Biochemist: The target is an acyl-CoA thioesterase from Alphaproteobacteria: MKHTGVMTFTVGWGDCSPSGAVFYPNYFRWFDAAMWNFFDQADWPLRAMEAEHGNVGLPLIETHVNFKRPCRLHDLLRLETSITAFARKTLDMSHTLFNGDKIAIEASDIRFWGVKHPDGSGRLKAALIPEKVVTYFSV

The starting binder is a nanobody, numbered sequentially along its chain: EVQLVESGGGLVQPGGSLRLSCAASGGTSSSYFSGWFRQAPGKEREFVAAIDTEYGSKAYADSVKGRFTISADNSKNTAYLQMNSLKPEDTAVYYCAKADDDGFTDWGQGTLVTVSS

The two are predicted to dock like this:
């Protein structure tokens, strides 16, 4: 895959547990933000795809995480995100979180292509990923 | 205020299985995650698995990928960790925790898992 999203940020107190270490659920919130940012930086924002393709998000099914080093208050982090694979209704994304020059976390997400459920409930269902979307991110 | 009680720990041979339970009582919160951590002797506490109890999305440490499965029963306020294909390096005290927007504020007392011949 040719596109890579990048987010750079500094760990603040709102990101940490009382010990000063990053509160573990915030890593997953950062992965979700990085997913949205990836599409923005690839010049095809997900929020723009609703009219053409009906997409309303990429809900997380599962992530696998390798925590190599802790992150703490005031650390400067760089989160790199890319699509690694497409299936029919799902895609895989990788996240690499750098703390300085060292890798702190590696993660692999499985996410589904979400559209509004036709029952009007506000629930999402998995739908086929449009071929044009797959082609756009495969080059 | 929220009390977490782990159960299911014990001694098991390599390759064996155990199922840990974490029952929560005594409070309410907007907690979105139930999680499991472990601490081996002489080592720091490490993440094992977590589940988003609202949406069901799951996170696992790479060291347990394919061997452990986290689940939750929201009607019982209980999270489960099914541990299969256990290895000696899985030996640790296992702690459950619940997290909300303010962090992991509730921890259990821990349950010992020993994987040995």
């Amino acid at each position: 895959m040719k596109h890579t999203g990048v987010m750079t940020f500094t760990v603040g107190w709102g990101d940490c547990s009382p010990s000063g270490a990053v509160f573990y659920p915030n890593y997953f919130r950062w992965f979700d933000a990085a997913m949205w940012n990836f599409f923005d930086q690839a010049d095809w924002p997900l929020r723009a795809m609703e009219a053409e393709h009906g997409n309303v998000g990429l809900p997380l099914i599962e992530t696998h995480v390798n925590f190599k080093r802790p992150c703490r208050l005031h650390d400067l982090l760089r989160l790199e995100t890319s699509i690694t694979a497409f299936a029919r209704k799902t895609l895989d994304m990788s996240h690499t979180l750098f703390n300085g020059d060292k890798i702190a976390i590696e993660a692999s997400d499985i996410r589904f292509w979400g559209v509004k459920h036709p029952d009007g409930s506000g629930r999402l269902k998995a739908a086929l990923i449009p071929e044009k979307v797959v082609t756009y991110f495969s080059v | 205020e929220v009390q977490l009680v782990e159960s299911g720990g014990g001694l098991v041979q390599p390759g064996g299985s155990l199922r840990l339970s974490c029952a929560a009582s005594g409070g309410t919160s907007s907690s979105y995650f139930s999680g499991w951590f472990r601490q081996a002797p002489g080592k720091e506490r490490e993440f094992v698995a977590a589940i988003d109890t609202e949406y069901g999305s799951k996170a696992y440490a790479d060291s347990v990928k394919g061997r452990f499965t986290i689940s939750a029963d929201n009607s019982k306020n209980t999270a489960y960790l099914q541990m299969n294909s256990l290895k000696p390096e899985d030996t640790a005290v296992y702690y459950c925790a619940k997290a909300d927007d303010d962090g992991f504020t509730d921890w259990g007392q821990g349950t010992l898992v020993t994987v040995s011949s």

Structural biologist: Every structure and binding outcome here comes from computation, and none from measurement.

Biochemist: The first trial is G103Y, in the binder's CDR3. What happens?

Structural biologist: It is predicted to be deleterious, so the starting design remains the current lead. Gly103 only grazes the target's Phe23, and with tyrosine the complex cannot be modelled reliably. A large, rigid ring may fit poorly here.

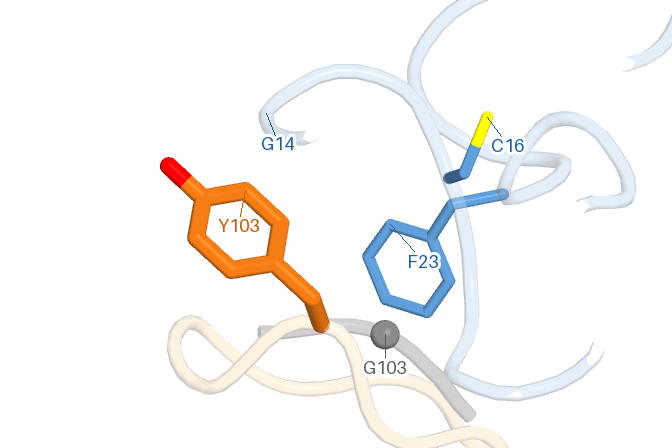
G103Y near the target's Gly14, Cys16 and Phe23, with the old side chain gray, the new one orange and target residues blue. In every panel, a dashed line is a polar contact in that particular model; the text goes by what most predictions agree on, which may be fewer bonds.

Biochemist: What about F33W in CDR1, K58R in CDR2 and T105E in CDR3?

Structural biologist: The modelled interaction gets stronger, and this becomes the current lead. Trp33 offers a broader ring to the target's Pro25 and Phe28, which phenylalanine also contacts. Arg58 keeps the backbone hydrogen bond to the target's Thr63, adds one to Ile61 and forms a salt bridge with Glu62. Position 105 makes no lasting contact either way. Both the ring and the charge pair could help, but their effects aren't separated.

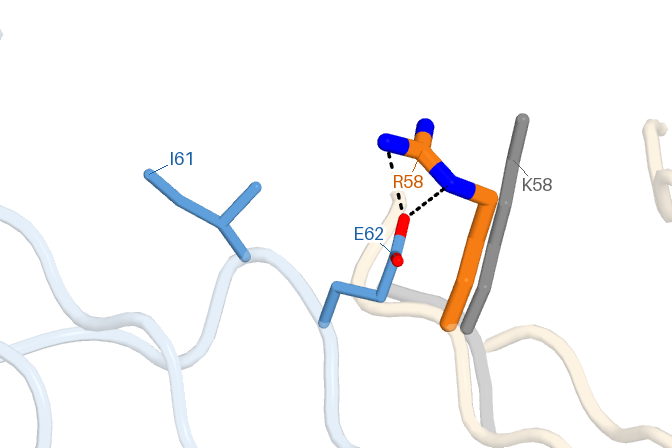
K58R beside the target's Ile61 and Glu62.

Biochemist: And Y55E, in CDR2?

Structural biologist: That is expected to reduce affinity sharply. Tyr55 merely brushes the target's Arg123, and although glutamate might seem a natural partner for arginine, no dependable binding arrangement emerges. So faint a contact doesn't explain the loss.

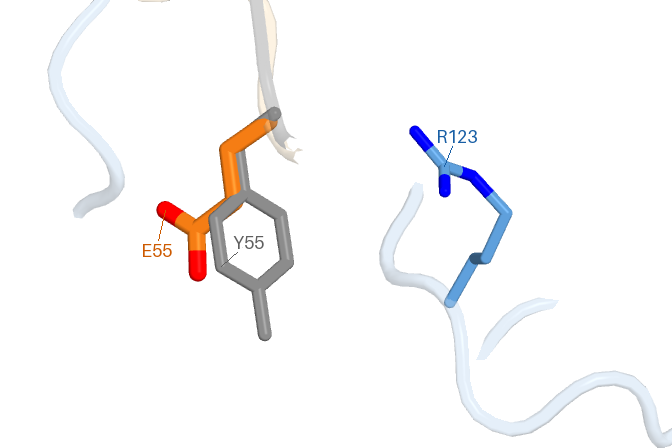
An overlay of Y55E near the target's Arg123.

Biochemist: How does F104H fare, in CDR3?

Structural biologist: It is predicted to be beneficial and joins the current lead. Phe104 by now hardly reaches the target's Phe23, and the smaller, more polar histidine has no consistent target partner. The contacts don't account for the gain.

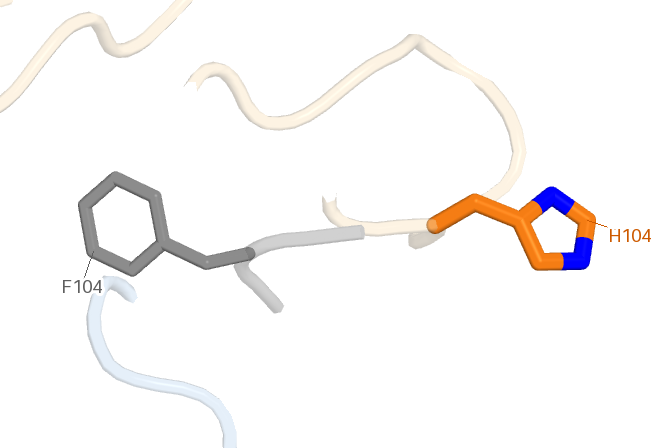
F104H in overlay, with no target residue close enough to be drawn.

Biochemist: Next come S31T and W33F in CDR1, with E54L in CDR2.

Structural biologist: The calculation strongly disfavors them. Phe33 meets the target's Pro25 and Phe28 as tryptophan does, while positions 31 and 54 stay uninvolved. The contacts reveal no cause, and Trp33 stays.

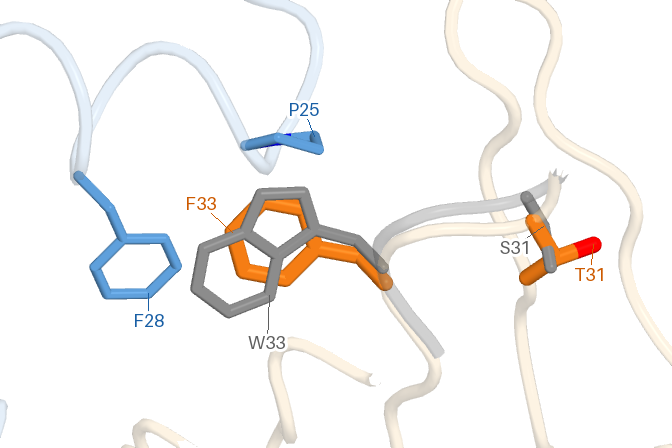
W33F and S31T, with the target's Pro25 and Phe28.

Biochemist: Suppose W33F comes with Y32S in CDR1 and G103H in CDR3?

Structural biologist: That is predicted to be neutral, leaving the current lead unchanged. Ser32 gives up tyrosine's hydrogen bond and packing with the target's Arg29, while Phe33 retains Pro25 and Phe28. His103 hydrogen-bonds to the target backbone at Gly14 and Cys16 and rests against Asp15 and Phe23. Elsewhere, the binder's Phe47 and Ala99 gain packing and Ser57 loses a hydrogen bond. Gains and losses may cancel.

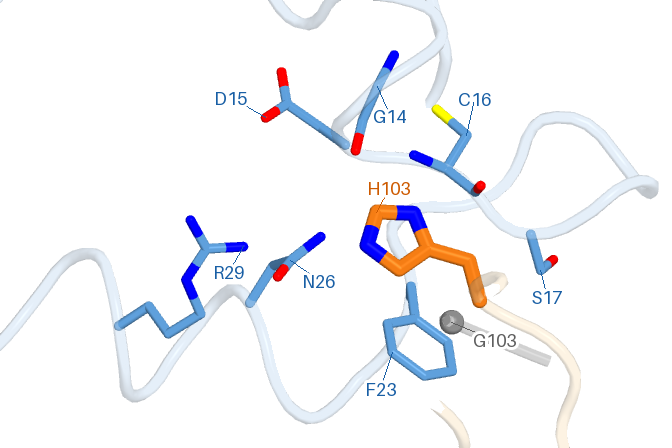
G103H among the target's Gly14, Asp15, Cys16, Ser17, Phe23, Asn26 and Arg29.

Biochemist: What does S57A do alone, in CDR2?

Structural biologist: It is predicted to be tolerated, without improving on the current lead, so it isn't kept. Alanine loses serine's hydrogen bond to the backbone of the target's Leu60 but still lies against that residue, and the binder's Phe47 picks up the target's Phe28. The hydroxyl appears dispensable.

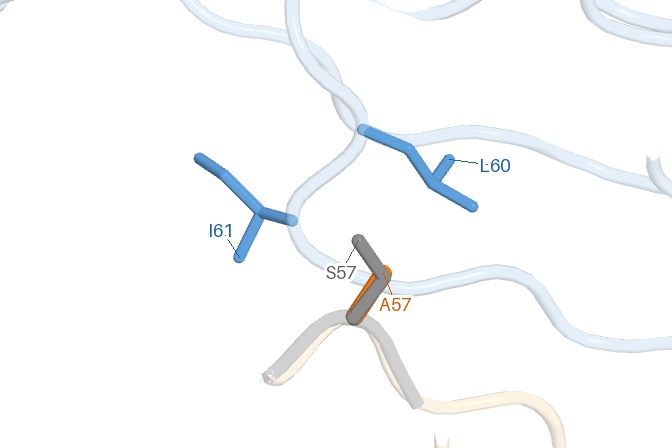
S57A beside the target's Leu60 and Ile61.

Biochemist: And G56D and S57F in CDR2, plus E105A in CDR3?

Structural biologist: The modelled interaction gets much weaker. Phe57 trades the hydrogen bond for contact with the target's Phe28, alongside Leu60. Position 56 shifts from skimming the target's Ile61 to skimming Leu60. Glu105, which in the current lead leans on the target's Phe23, loses most of that contact as alanine. Crowding at 57 or the loss of glycine's flexibility could contribute.

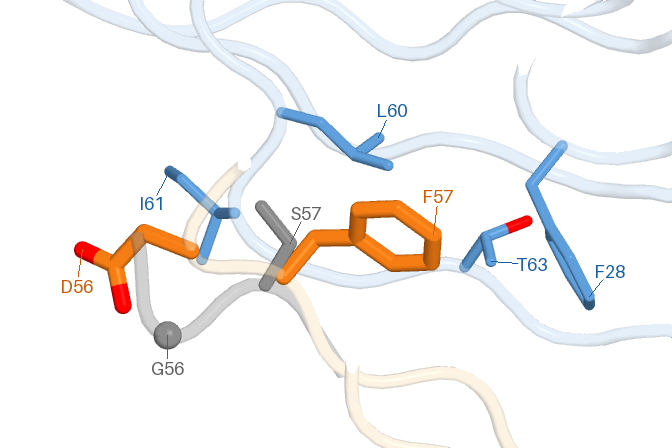
S57F and G56D near the target's Phe28, Leu60, Ile61 and Thr63.

Biochemist: How about S57A together with D101S and G103Q in CDR3?

Structural biologist: This set is expected to enhance affinity, and it becomes the current lead. Gln103 hydrogen-bonds to the target's Asn26 and Gly14 backbone and lies along Phe23, a pocket that seems suited to a flexible side chain with a polar tip. The binder's Ala99 gains the target's Tyr24 and Pro25. Ala57 retains Leu60, and position 101 has no regular partner before or after. Gln103 is a plausible contributor, though it isn't tested alone.

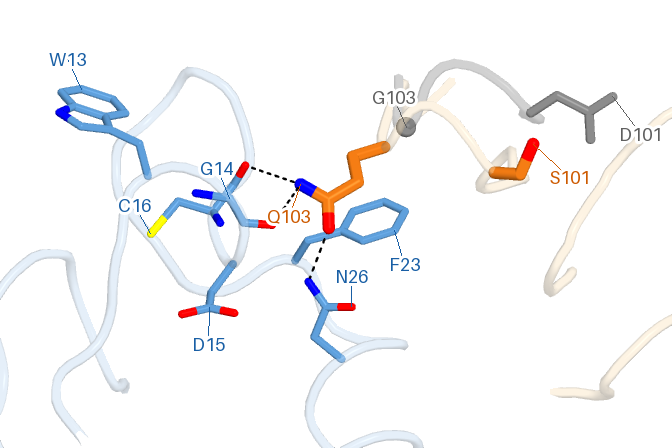
G103Q and D101S, with the target's Trp13, Gly14, Asp15, Cys16, Phe23 and Asn26.

Biochemist: Now W33K in CDR1, A59S in CDR2 and Q103L in CDR3?

Structural biologist: They are predicted to be very damaging, with no reliable placement of the binder. Lysine puts a charge where Trp33 covers the target's Tyr24, Pro25 and Phe28. Serine adds polarity where Ala59 meets Phe28, and leucine cannot make glutamine's side-chain hydrogen bonds. Any of these could matter.

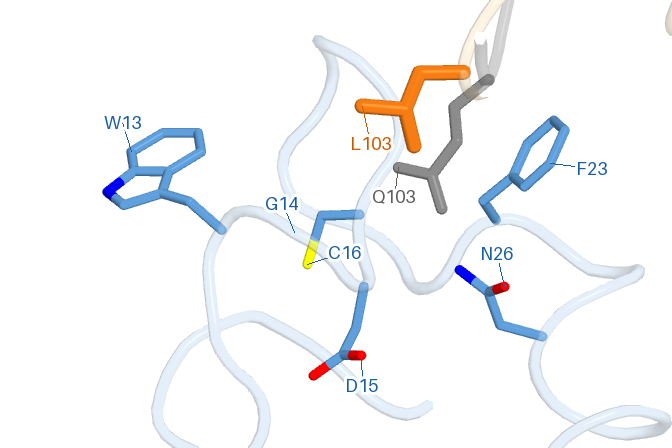
An overlay of Q103L among the target's Trp13, Gly14, Asp15, Cys16, Phe23 and Asn26.

Biochemist: What of S34T in CDR1, G56D in CDR2 and A99D in CDR3?

Structural biologist: The calculation disfavors them. Ala99 nestles against the target's Phe23, Tyr24 and Pro25, but aspartate keeps only Phe23, perhaps because a charge suits that hydrophobic patch poorly. Positions 34 and 56 remain marginal contacts. The binder's Tyr32 also loses Phe23 and Pro25, although its Gly35 gains a backbone hydrogen bond to Tyr24.

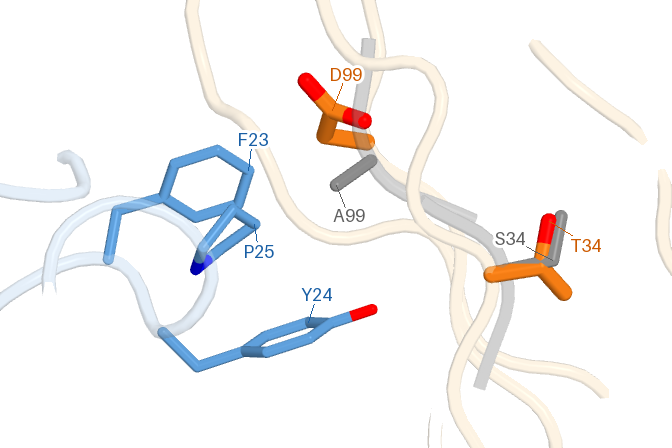
A99D and S34T beside the target's Phe23, Tyr24 and Pro25.

Biochemist: And A59S by itself?

Structural biologist: It is predicted to be strongly deleterious. Serine still touches the target's Phe28, but the binder's Trp33 loses that residue, Tyr32 loses Phe23, and Ala99 loses Tyr24. I infer that a hydroxyl in this nonpolar spot unsettles the surrounding packing.

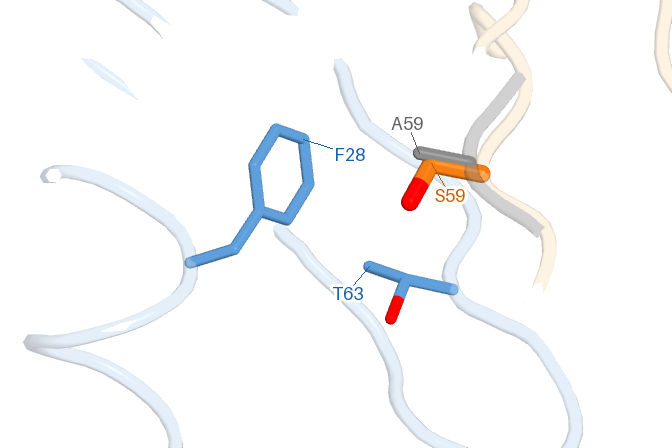
A59S near the target's Phe28 and Thr63.

Biochemist: Then A50R in CDR2, with A97I and A99D in CDR3?

Structural biologist: Predicted affinity falls steeply, and the complex has no trustworthy geometry. Ala50 and Ala97 sit at the fringe of the target's Tyr24, and Ala99 directly against it. Added bulk and charge may leave that ring too little room.

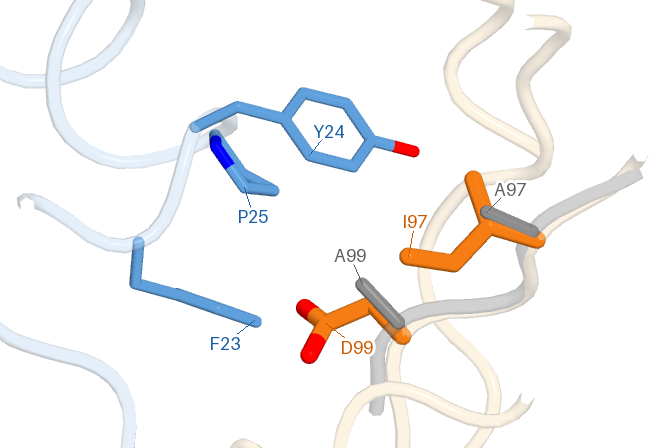
An overlay of A99D and A97I by the target's Phe23, Tyr24 and Pro25.

Biochemist: What follows from A57L in CDR2, plus A99V and Q103M in CDR3?

Structural biologist: The modelled interaction becomes far weaker. Leu57 reaches the target's Phe28 as well as Leu60, but Val99 loses Tyr24, and Met103 keeps Phe23 without glutamine's hydrogen bonds. The binder's Arg58 also loses its backbone bond to Ile61, and Tyr32 loses Phe23. Larger side chains may be nudging the partners apart.

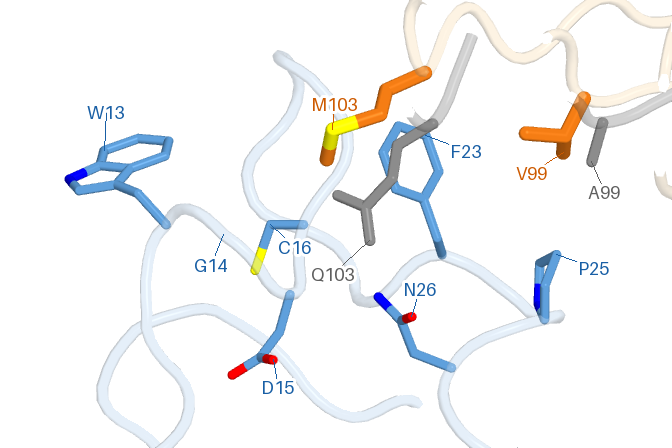
Q103M and A99V, with the target's Trp13, Gly14, Asp15, Cys16, Phe23, Pro25 and Asn26.

Biochemist: And Y32M and S34Y in CDR1, with A57V in CDR2?

Structural biologist: These are heavily disfavored by the calculation. Tyr32 spans the target's Phe23, Pro25 and Arg29, whereas methionine holds none of them. Tyr34 loses serine's slight touch on Tyr24, from which the binder's Trp33 and Ala99 also disengage. Val57 keeps Leu60, but Arg58 again loses its bond to Ile61. The disruption is too widespread to pin on one mutation.

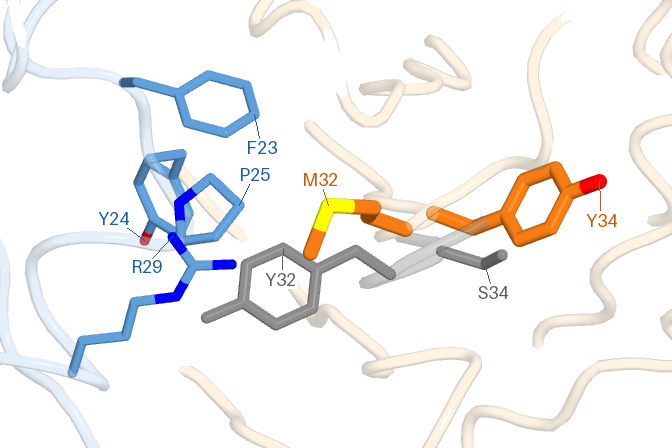
Y32M and S34Y near the target's Phe23, Tyr24, Pro25 and Arg29.

Biochemist: What about Y32L in CDR1, with A50F and A59R in CDR2?

Structural biologist: They are expected to reduce affinity greatly, and no credible complex results. Tyr32's ring is gone, and bulky residues replace the alanines beside the target's Tyr24 and Phe28, so clashes are plausible. The current lead stands.

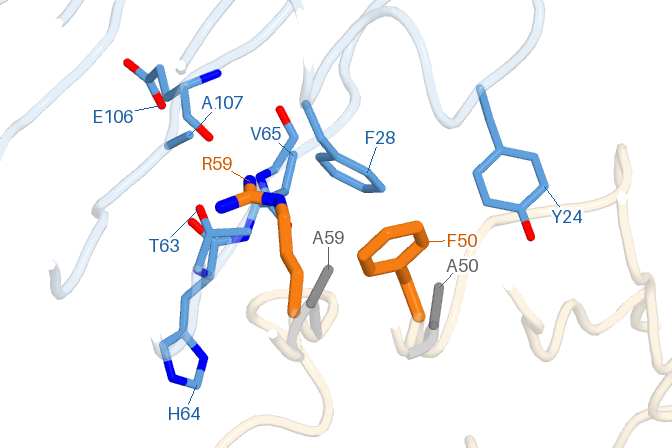
An overlay of A59R and A50F with the target's Tyr24, Phe28, Thr63, His64, Val65, Asn66, Glu106 and Ala107.

Biochemist: Which design comes out best overall?

Structural biologist: The one carrying F33W, S57A, K58R, D101S, G103Q, F104H and T105E. It has a confidently modelled interface and is predicted to bind far better than the start.

Its sequence is: EVQLVESGGGLVQPGGSLRLSCAASGGTSSSYWSGWFRQAPGKEREFVAAIDTEYGARAYADSVKGRFTISADNSKNTAYLQMNSLKPEDTAVYYCAKADSDQHEDWGQGTLVTVSS

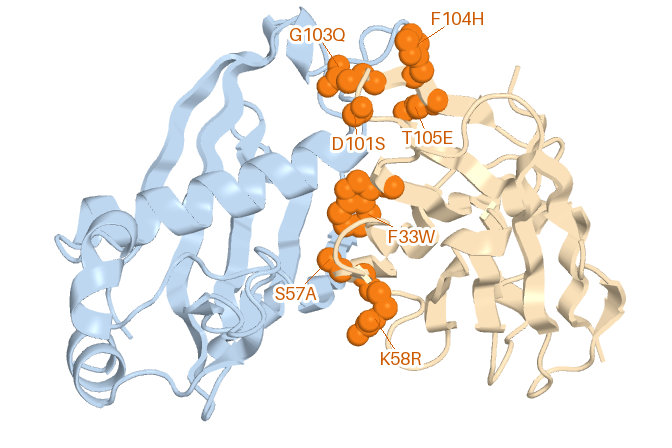
The whole final complex, with the target pale blue, the binder pale orange and side chains that differ from the start as orange spheres.

Biochemist: So what does this target want from a binder?

Structural biologist: The predictions favor covering the target's hydrophobic patch of Phe23, Tyr24, Pro25 and Phe28 with aromatics at binder positions 32, 33 and 37, and small nonpolar residues at 59 and 99. They also favor backbone pairing with the target's strand from Ile61 to Val65, through binder positions 58, 60 and 62. Arg58 adds a salt bridge to the target's Glu62, the framework's Tyr60 and Lys65 flank His64, and Phe47 meets Phe67.

At binder position 103, they favor a polar side chain, such as glutamine, that can hydrogen-bond near the target's Gly14. Position 57 does best small, and 104 prefers histidine to phenylalanine. The clearest things to avoid are serine at 59, glutamate at 55 and tyrosine at 103. Added bulk or charge at 50, 59 and 99 also looks unfavorable, though that evidence comes only from combined mutations.